User: The target is a Sushi domain of mouse Sushi, von Willebrand factor type A, EGF and pentraxin domain-containing protein 1: RHCATFQKPKGVIISPPSCGKQPARPGMTCQLSCRQGYILSGVREVRCATSGKWSAKVQTAVCKD

The starting antibody Fv is: VH: QVQLVQSGAEVKKPGASVKVSCKASGYTFTDSEVSWVRQAPGQGLEWMGWILFDLGDASYNQKLQGRVTMTTDTSTSTAYMELRSLRSDDTAVYYCARLPFVSRTYEIYWGQGTLVTVSS VL: DIVMTQSPDSLAVSLGERATINCKSSQSYYSYYYYTITITWYQQKPGQPPKLLIYWASNRASGVPDRFSGSGSGTDFTLTISSLQAEDVAVYYCQSKYGYYETFGQGTKLEIK

Predicted starting complex, target first:
Amino acid sequence: RHCATFQKPKGVIISPPSCGKQPARPGMTCQLSCRQGYILSGVREVRCATSGKWSAKVQTAVCKD
Amino acid sequence: QVQLVQSGAEVKKPGASVKVSCKASGYTFTDSEVSWVRQAPGQGLEWMGWILFDLGDASYNQKLQGRVTMTTDTSTSTAYMELRSLRSDDTAVYYCARLPFVSRTYEIYWGQGTLVTVSS
Amino acid sequence: DIVMTQSPDSLAVSLGERATINCKSSQSYYSYYYYTITITWYQQKPGQPPKLLIYWASNRASGVPDRFSGSGSGTDFTLTISSLQAEDVAVYYCQSKYGYYETFGQGTKLEIK
Repeated sequence: RHCATFQKPKGVIISPPSCGKQPARPGMTCQLSCRQGYILSGVREVRCATSGKWSAKVQTAVCKD
Repeated sequence: QVQLVQSGAEVKKPGASVKVSCKASGYTFTDSEVSWVRQAPGQGLEWMGWILFDLGDASYNQKLQGRVTMTTDTSTSTAYMELRSLRSDDTAVYYCARLPFVSRTYEIYWGQGTLVTVSS
Repeated sequence: DIVMTQSPDSLAVSLGERATINCKSSQSYYSYYYYTITITWYQQKPGQPPKLLIYWASNRASGVPDRFSGSGSGTDFTLTISSLQAEDVAVYYCQSKYGYYETFGQGTKLEIK
């Protein structure tokens, strides 16, 4: 029922900062971004489904120069 | 260029059900959230629920829980919303909205709306 | 349930002047570990679906004029139109996403004074 923790992709900023650090309850939404000067490629937002699966794979997010 | 095309207007009697479809054209959305929102004549927007298109997981407005079912068909890139046990106060325009989780920019795509009229 | 309350219910502003719409959520804390409130602002004109203006409280959507801005945090959020144009006449809605609950404010009708 809870979505698993995940390791924050390198160089990716996640909001709220707790995303991925503890098992998430369904409905949890995580926003992904990059620091200034980088462009986010891949996933920019994920949501914890009632099945306990994240709506997309966070690890596909990459910050590129 | 991306369009969400909804099924046509419906006239229903109280107690019946209605099923509205919402199909993406010109583009296939993987890893998207589909929300359904309705608007009674002259009224504001009311969230009905969301469904994760690929996973099929859904969350519904508690006021409608038990009467609404949302489903998807990935082979046709179509989402469905069914509202059962219709009442006259379910008369509204029903909108679908898709939020892709993987996209170059943050965008929400809206269908044109489907008028459902419930009259005794 | 979260209740989103907009103020004012209607607003009349002269062309070129600033319009300000407030949106307040009934929940003050779900903070940090599991949920955050995310605020989306929409513009809706008669006979049309809503149009996305602002996402994540302060980010302007693609194609939205820079006179539109969003701000706020916690329970208090604001949509600002810095210099009102005739085409900005519409009803404006805030929407919260909060866990698996999503709620619209009641709407604010914006008119030219």

Where do they meet?

Advisor: The heavy chain covers target G42 through A56, with heavy-chain E33 and light-chain E102 forming salt bridges to target R47. The light chain also reaches target residues from P16 to Q31. Numbering is sequential along each chain. Every structure and binding outcome here is computed, not measured.

User: Is light-chain T38I predicted to be an improvement or a regression?

Advisor: An improvement, so it becomes the parent. In CDR-L1, threonine only grazes target Q31, whereas isoleucine rests against target T29. Light-chain W56 also gains contact with target C30. The larger, nonpolar side chain probably fits this strand more snugly.

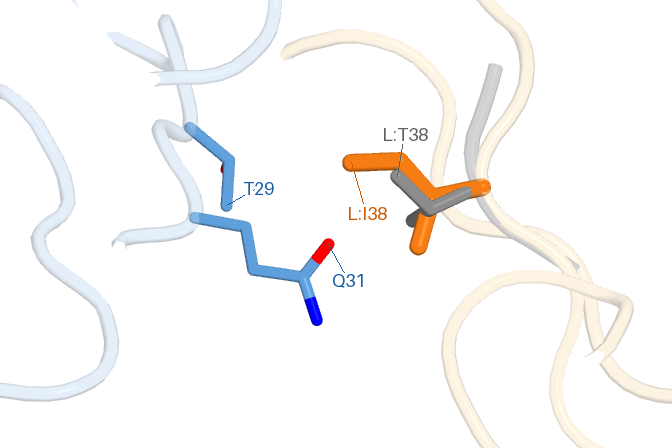
Light-chain T38I beside target T29 and Q31, with the old side chain gray, the new one orange and target residues blue. Only one of the repeated predictions is pictured each time, with dashes for its possible hydrogen bonds; the text follows the consensus of the predictions, so the two can differ.

User: Is light-chain Y100G a predicted upgrade?

Advisor: No, a downgrade. This CDR-L3 tyrosine lies against target P26, G27 and T50 and hydrogen-bonds to the T50 backbone. Glycine offers only a backbone hydrogen bond with G27, and neighboring light-chain G99 loses its bond to target R47. Some side-chain bulk seems useful here.

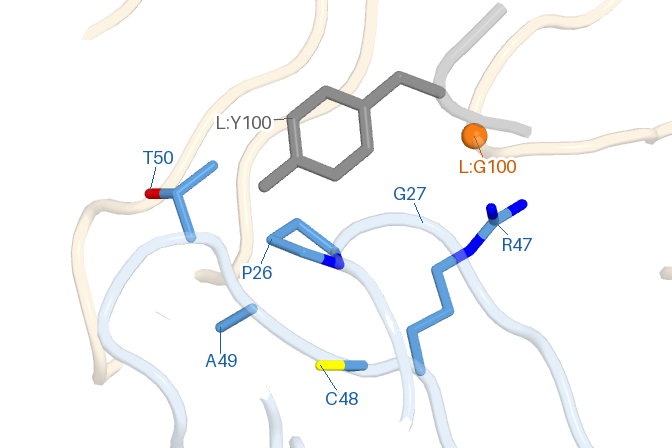
Light-chain Y100G with target P26, G27 and R47 through T50.

User: Is modelled binding tighter or looser after light-chain W56Y?

Advisor: Looser. The CDR-L2 tryptophan spans target T29, C30 and Q31 and hydrogen-bonds to target E45. Tyrosine keeps that bond and the Q31 contact, but its smaller ring leaves T29 and C30, suggesting that breadth matters. Heavy-chain Y106 also loses its hydrogen bond to E45.

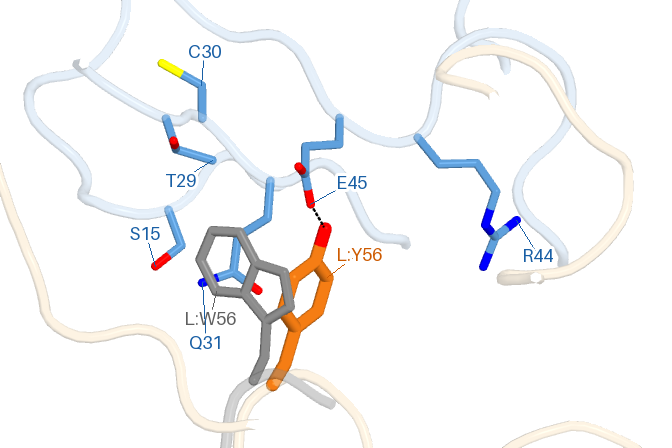
Light-chain W56Y with target T29, C30, Q31 and E45.

User: How does heavy-chain L52S rank against the parent in predicted binding?

Advisor: Far below it. The CDR-H2 leucine nestles against target A49 and S55, and with serine no reliable complex emerges. New contacts cannot be read, but a small polar group plausibly leaves this patch unfilled.

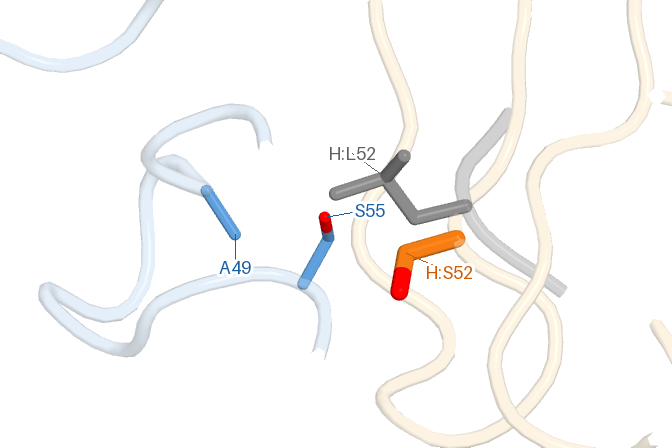
Heavy-chain L52S with target A49 and S55.

User: With heavy-chain Y106I + light-chain W56F, would the antibody be expected to hold on more firmly?

Advisor: No, much less firmly, and its placement becomes uncertain. The parent's CDR-H3 tyrosine and CDR-L2 tryptophan both hydrogen-bond to target E45, which neither new side chain can do. That may explain the drop, though the substitutions cannot be judged separately.

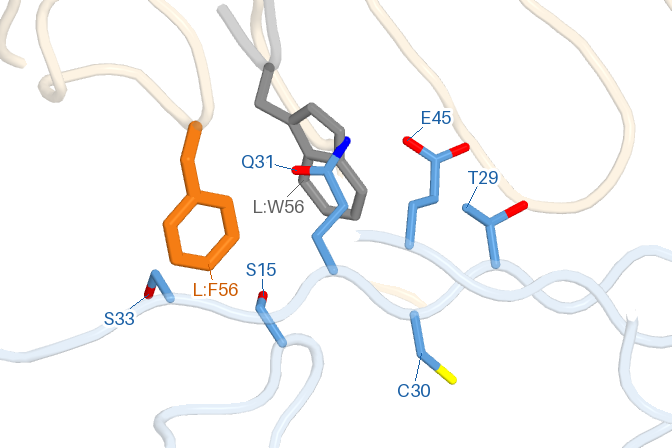
Light-chain W56F with target T29, C30, Q31 and E45.

User: Do the predictions make light-chain Y32N + Y100L an improvement or a regression?

Advisor: An improvement, and both substitutions carry forward. CDR-L1 position 32 stays peripheral, brushing target P16 and P17 instead of S18 and Q22. Leucine at 100 gives up target T50 but, unlike glycine, still lies against P26 and G27. Heavy-chain D57 adds contact and a hydrogen bond with target S51. Neither substitution can take sole credit.

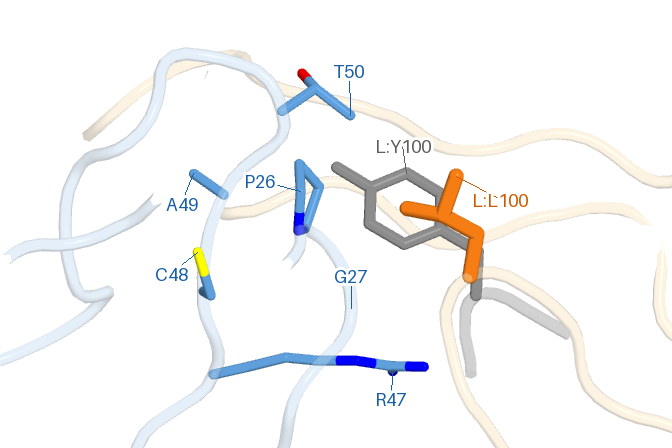
Light-chain Y100L with target P26, G27 and R47 through T50.

User: Is light-chain Y34H an upgrade in modelled binding?

Advisor: No, more of a sidegrade, so the parent stays. This CDR-L1 tyrosine touches target Q22 and bonds through its backbone to target S18. Histidine leans on target R25 instead, while light-chain Y33 loses packing against S18. The exchanges appear to balance.

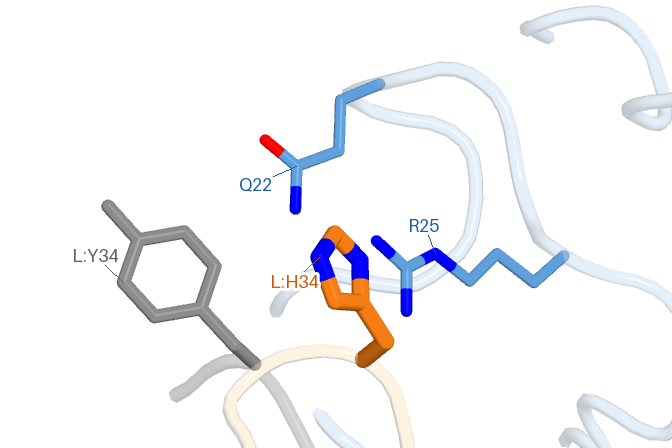
Light-chain Y34H with target Q22 and R25, the old binder laid onto the new pose.

User: Should we expect tighter or looser binding after heavy-chain D57V + Y106F?

Advisor: Much looser. In CDR-H2, aspartate hydrogen-bonds to the backbones and side chains of target T50 and S51, while valine retains only contact with A49. Phenylalanine at 106 lacks the hydroxyl that bonds to target E45. Small gains elsewhere apparently cannot offset these polar losses, whose separate costs are unknown.

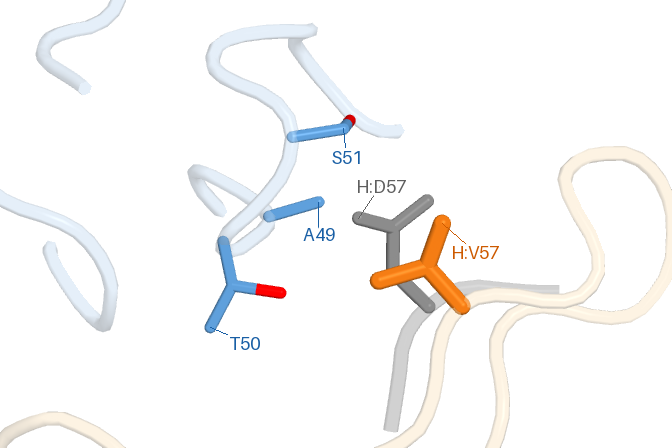
Heavy-chain D57V with target A49, T50 and S51.

User: Where do the predictions rank heavy-chain L55V?

Advisor: Far below the parent. This CDR-H2 leucine lies against target K53, whereas the shorter valine merely skims A49 and S51. Heavy-chain S103 gains a backbone bond to target R44, but the candidate still falls. Both side chains are nonpolar, so reach or shape probably matters.

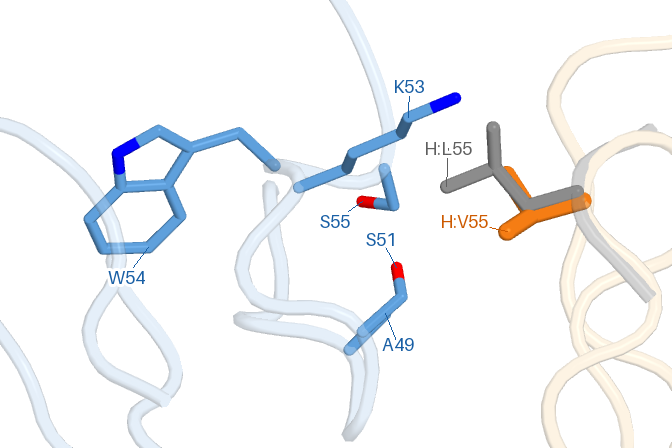
Heavy-chain L55V with target A49, S51 and K53 through S55.

User: Would heavy-chain F101I + V102H give a firmer modelled hold?

Advisor: No, a far weaker one. In CDR-H3, phenylalanine covers target E45, V46, R47, S55 and A56 and pairs backbones with R44. Isoleucine reaches only V43 and A56. Histidine loosens valine's fit against target G42 and V43, and heavy-chain E33 ends up near the like-charged target E45. Either substitution could be unseating the loop.

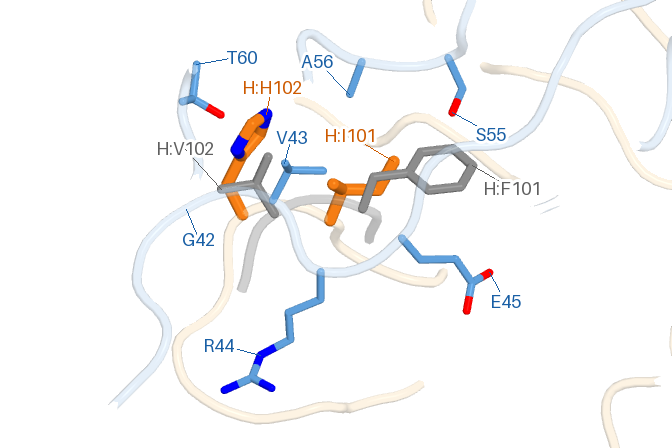
Heavy-chain F101I + V102H with target G42 through E45, S55 and A56.

User: Is light-chain Y35E + G99Y a computed improvement or regression?

Advisor: An improvement, making this candidate the parent. CDR-L1 position 35 has little contact either way. In CDR-L3, tyrosine keeps glycine's backbone bond to target R47 and adds packing against R25 and M28, although light-chain L100 leaves target G27. The added ring is a plausible explanation, but the pair does not isolate it.

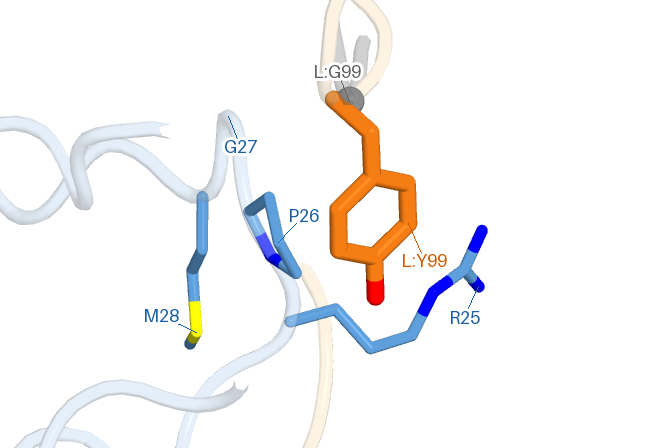
Light-chain G99Y with target R25 through M28.

User: Does heavy-chain S103A count as a predicted upgrade?

Advisor: No, a sidegrade, and it is not kept. The CDR-H3 serine scarcely meets target G42 and R44. Alanine makes a backbone hydrogen bond with G42 without evident benefit, so the hydroxyl seems dispensable.

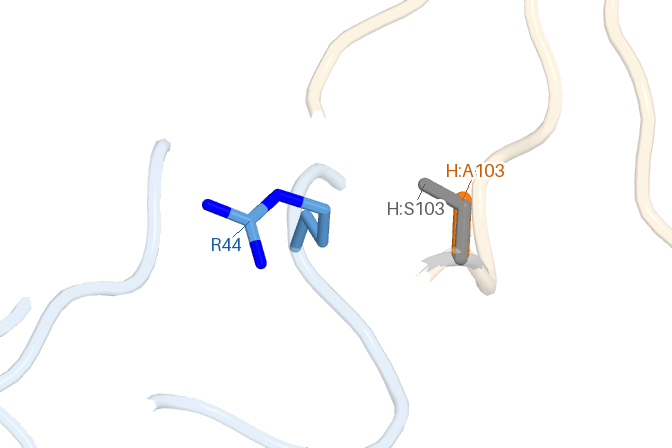
Heavy-chain S103A with target R44.

User: Is computed binding tighter or looser with heavy-chain F101M + S103A?

Advisor: Neither, really, so the parent stands. Methionine keeps the backbone bond with target R44 and the packing on E45, S55 and A56, giving up V46 and R47. Alanine remains marginal. Since S103A alone is neutral, flexible methionine appears able to replace the ring.

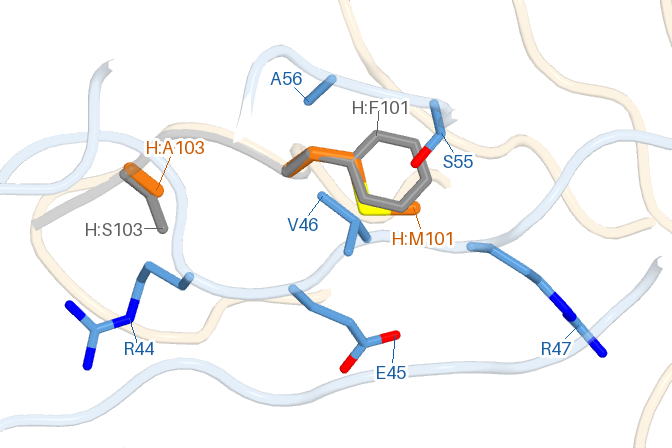
Heavy-chain F101M + S103A with target R44 through R47, S55 and A56.

User: How is light-chain W56R expected to rank against the parent?

Advisor: Far below, with no dependable binding arrangement. Arginine could in principle pair with target E45, but it lacks the broad ring that covers target T29 through Q31. As with tyrosine, a hydrogen-bond donor alone seems insufficient.

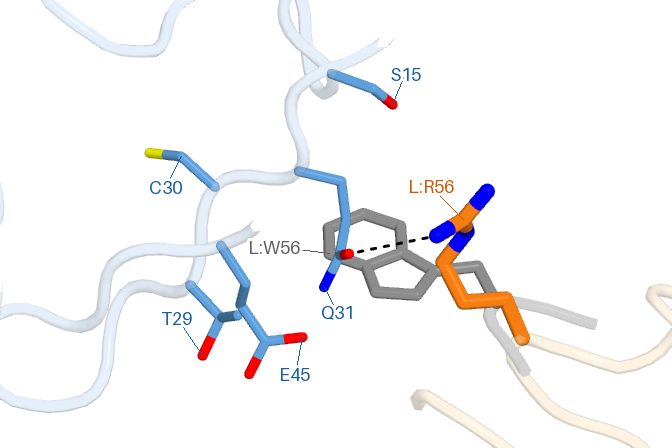
Light-chain W56R with target T29, C30, Q31 and E45.

User: Would light-chain N32Y + Y34H be predicted to grip more firmly?

Advisor: No, about as firmly as before, and neither is adopted. Asparagine's faint touch on target P16 and P17 disappears, as do tyrosine's contacts with S18 and Q22, and neither replacement settles on the target. Light-chain Y33 also loses contacts with target P17 and S18. These losses leave the level result unexplained, unless this edge contributes little.

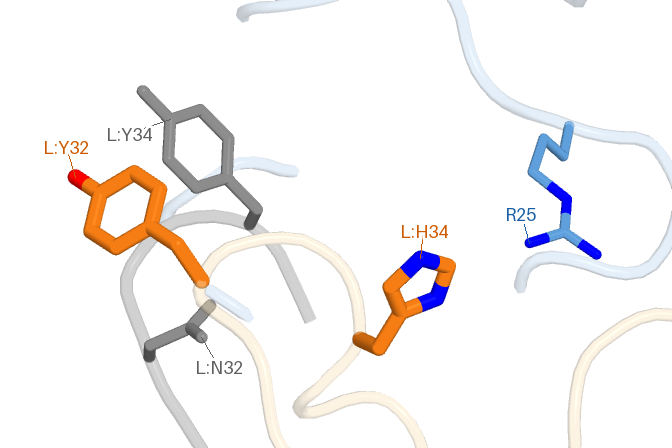
Light-chain N32Y + Y34H with target R25, the old binder laid onto the new pose.

User: Is heavy-chain R104G + light-chain Y99G an improvement or a regression in predicted binding?

Advisor: A large regression. CDR-H3 position 104 loses its backbone bond to target R44. Glycine at light-chain 99 still bonds to target R47 but vacates R25 and M28, and CDR-L1 shifts from target P17 and S18 toward R25 and P26. Lost packing and floppier loops could both contribute.

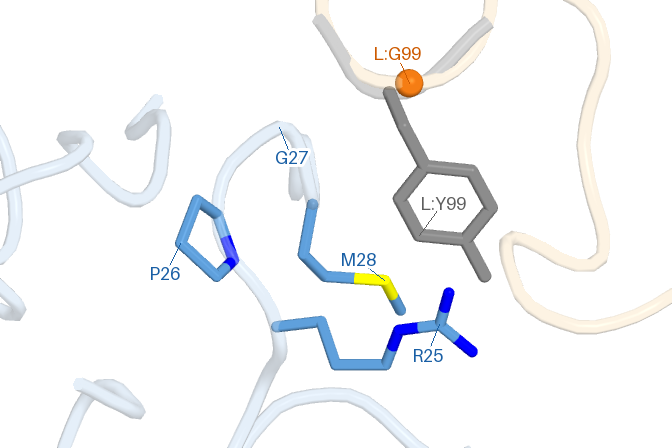
Light-chain Y99G with target R25 through M28.

User: Is heavy-chain D57M + Y106L expected to be an upgrade?

Advisor: No, a steep downgrade, without a trustworthy model of the complex. Methionine cannot reproduce aspartate's bonds to target T50 and S51, nor leucine the tyrosine's bond to target E45. As with D57V + Y106F, polar groups seem needed at one or both positions.

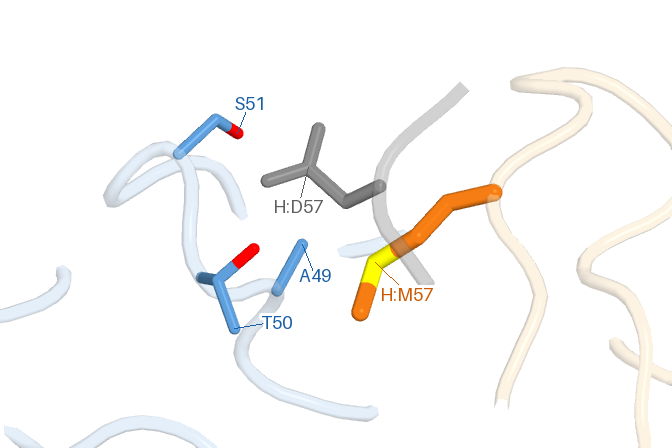
Heavy-chain D57M with target A49, T50 and S51.

User: Tighter or looser predicted binding after heavy-chain T105Y + light-chain Y33M?

Advisor: Neither, so the parent is unchanged. CDR-H3 position 105 only brushes target R44 with either residue. Methionine in CDR-L1 loses packing against target S18 but keeps the P17 contact and the backbone bonds to S18, which probably explains the tolerance.

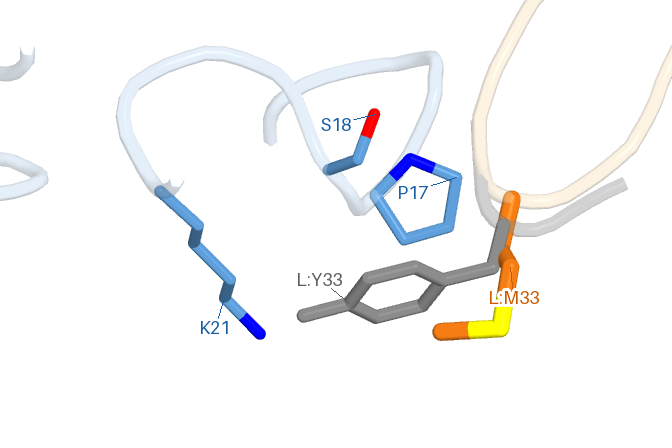
Light-chain Y33M with target P17, S18 and K21.

User: Which design comes out best overall?

Advisor: The one carrying light-chain Y32N + Y35E + T38I + G99Y + Y100L, with the heavy chain unchanged. Its predicted binding is far better than the start's, and its interface is modelled with confidence. Its sequence is: VH: QVQLVQSGAEVKKPGASVKVSCKASGYTFTDSEVSWVRQAPGQGLEWMGWILFDLGDASYNQKLQGRVTMTTDTSTSTAYMELRSLRSDDTAVYYCARLPFVSRTYEIYWGQGTLVTVSS VL: DIVMTQSPDSLAVSLGERATINCKSSQSYYSNYYETIIITWYQQKPGQPPKLLIYWASNRASGVPDRFSGSGSGTDFTLTISSLQAEDVAVYYCQSKYYLYETFGQGTKLEIK

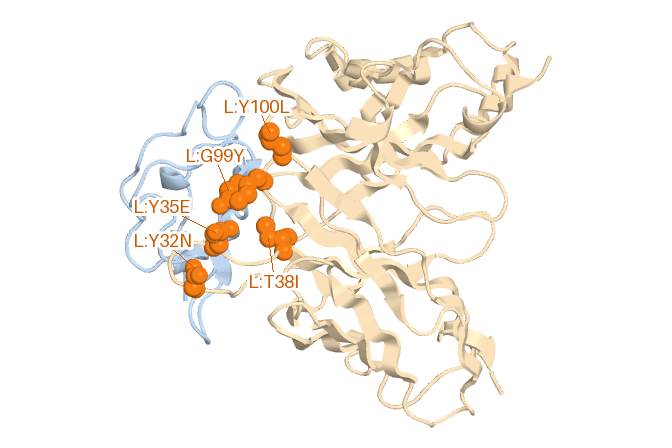
The final complex, with the target pale blue, the binder pale orange and side chains that differ from the start as orange spheres.

User: What does this target want from a binder?

Advisor: The predictions favor well-fitted packing around a polar center. Target R47 pairs with heavy-chain E33 and light-chain E102, though these go unvaried. Target E45 takes a salt bridge from light-chain K97 and hydrogen bonds from light-chain W56 and heavy-chain Y106, while target T50 and S51 bond to heavy-chain D57. The evidence for D57 and Y106 comes only from paired substitutions.

For packing, they favor leucines at heavy-chain 52 and 55, against target A49, S55 and K53, and phenylalanine or methionine at heavy-chain 101 beside V102. Light-chain W56 and I38 suit the target's T29 to Q31 strand. Light-chain Y99 and L100, each introduced within a pair, cover target R25, M28 and P26. Light-chain 32 to 34 and heavy-chain 103 and 105 look more forgiving.

They disfavor shrinking the CDR-H2 leucines, replacing light-chain W56, combining heavy-chain F101I + V102H, stripping the polar groups from heavy-chain 57 and 106 together, and putting glycine at light-chain 100 or at both heavy-chain 104 and light-chain 99.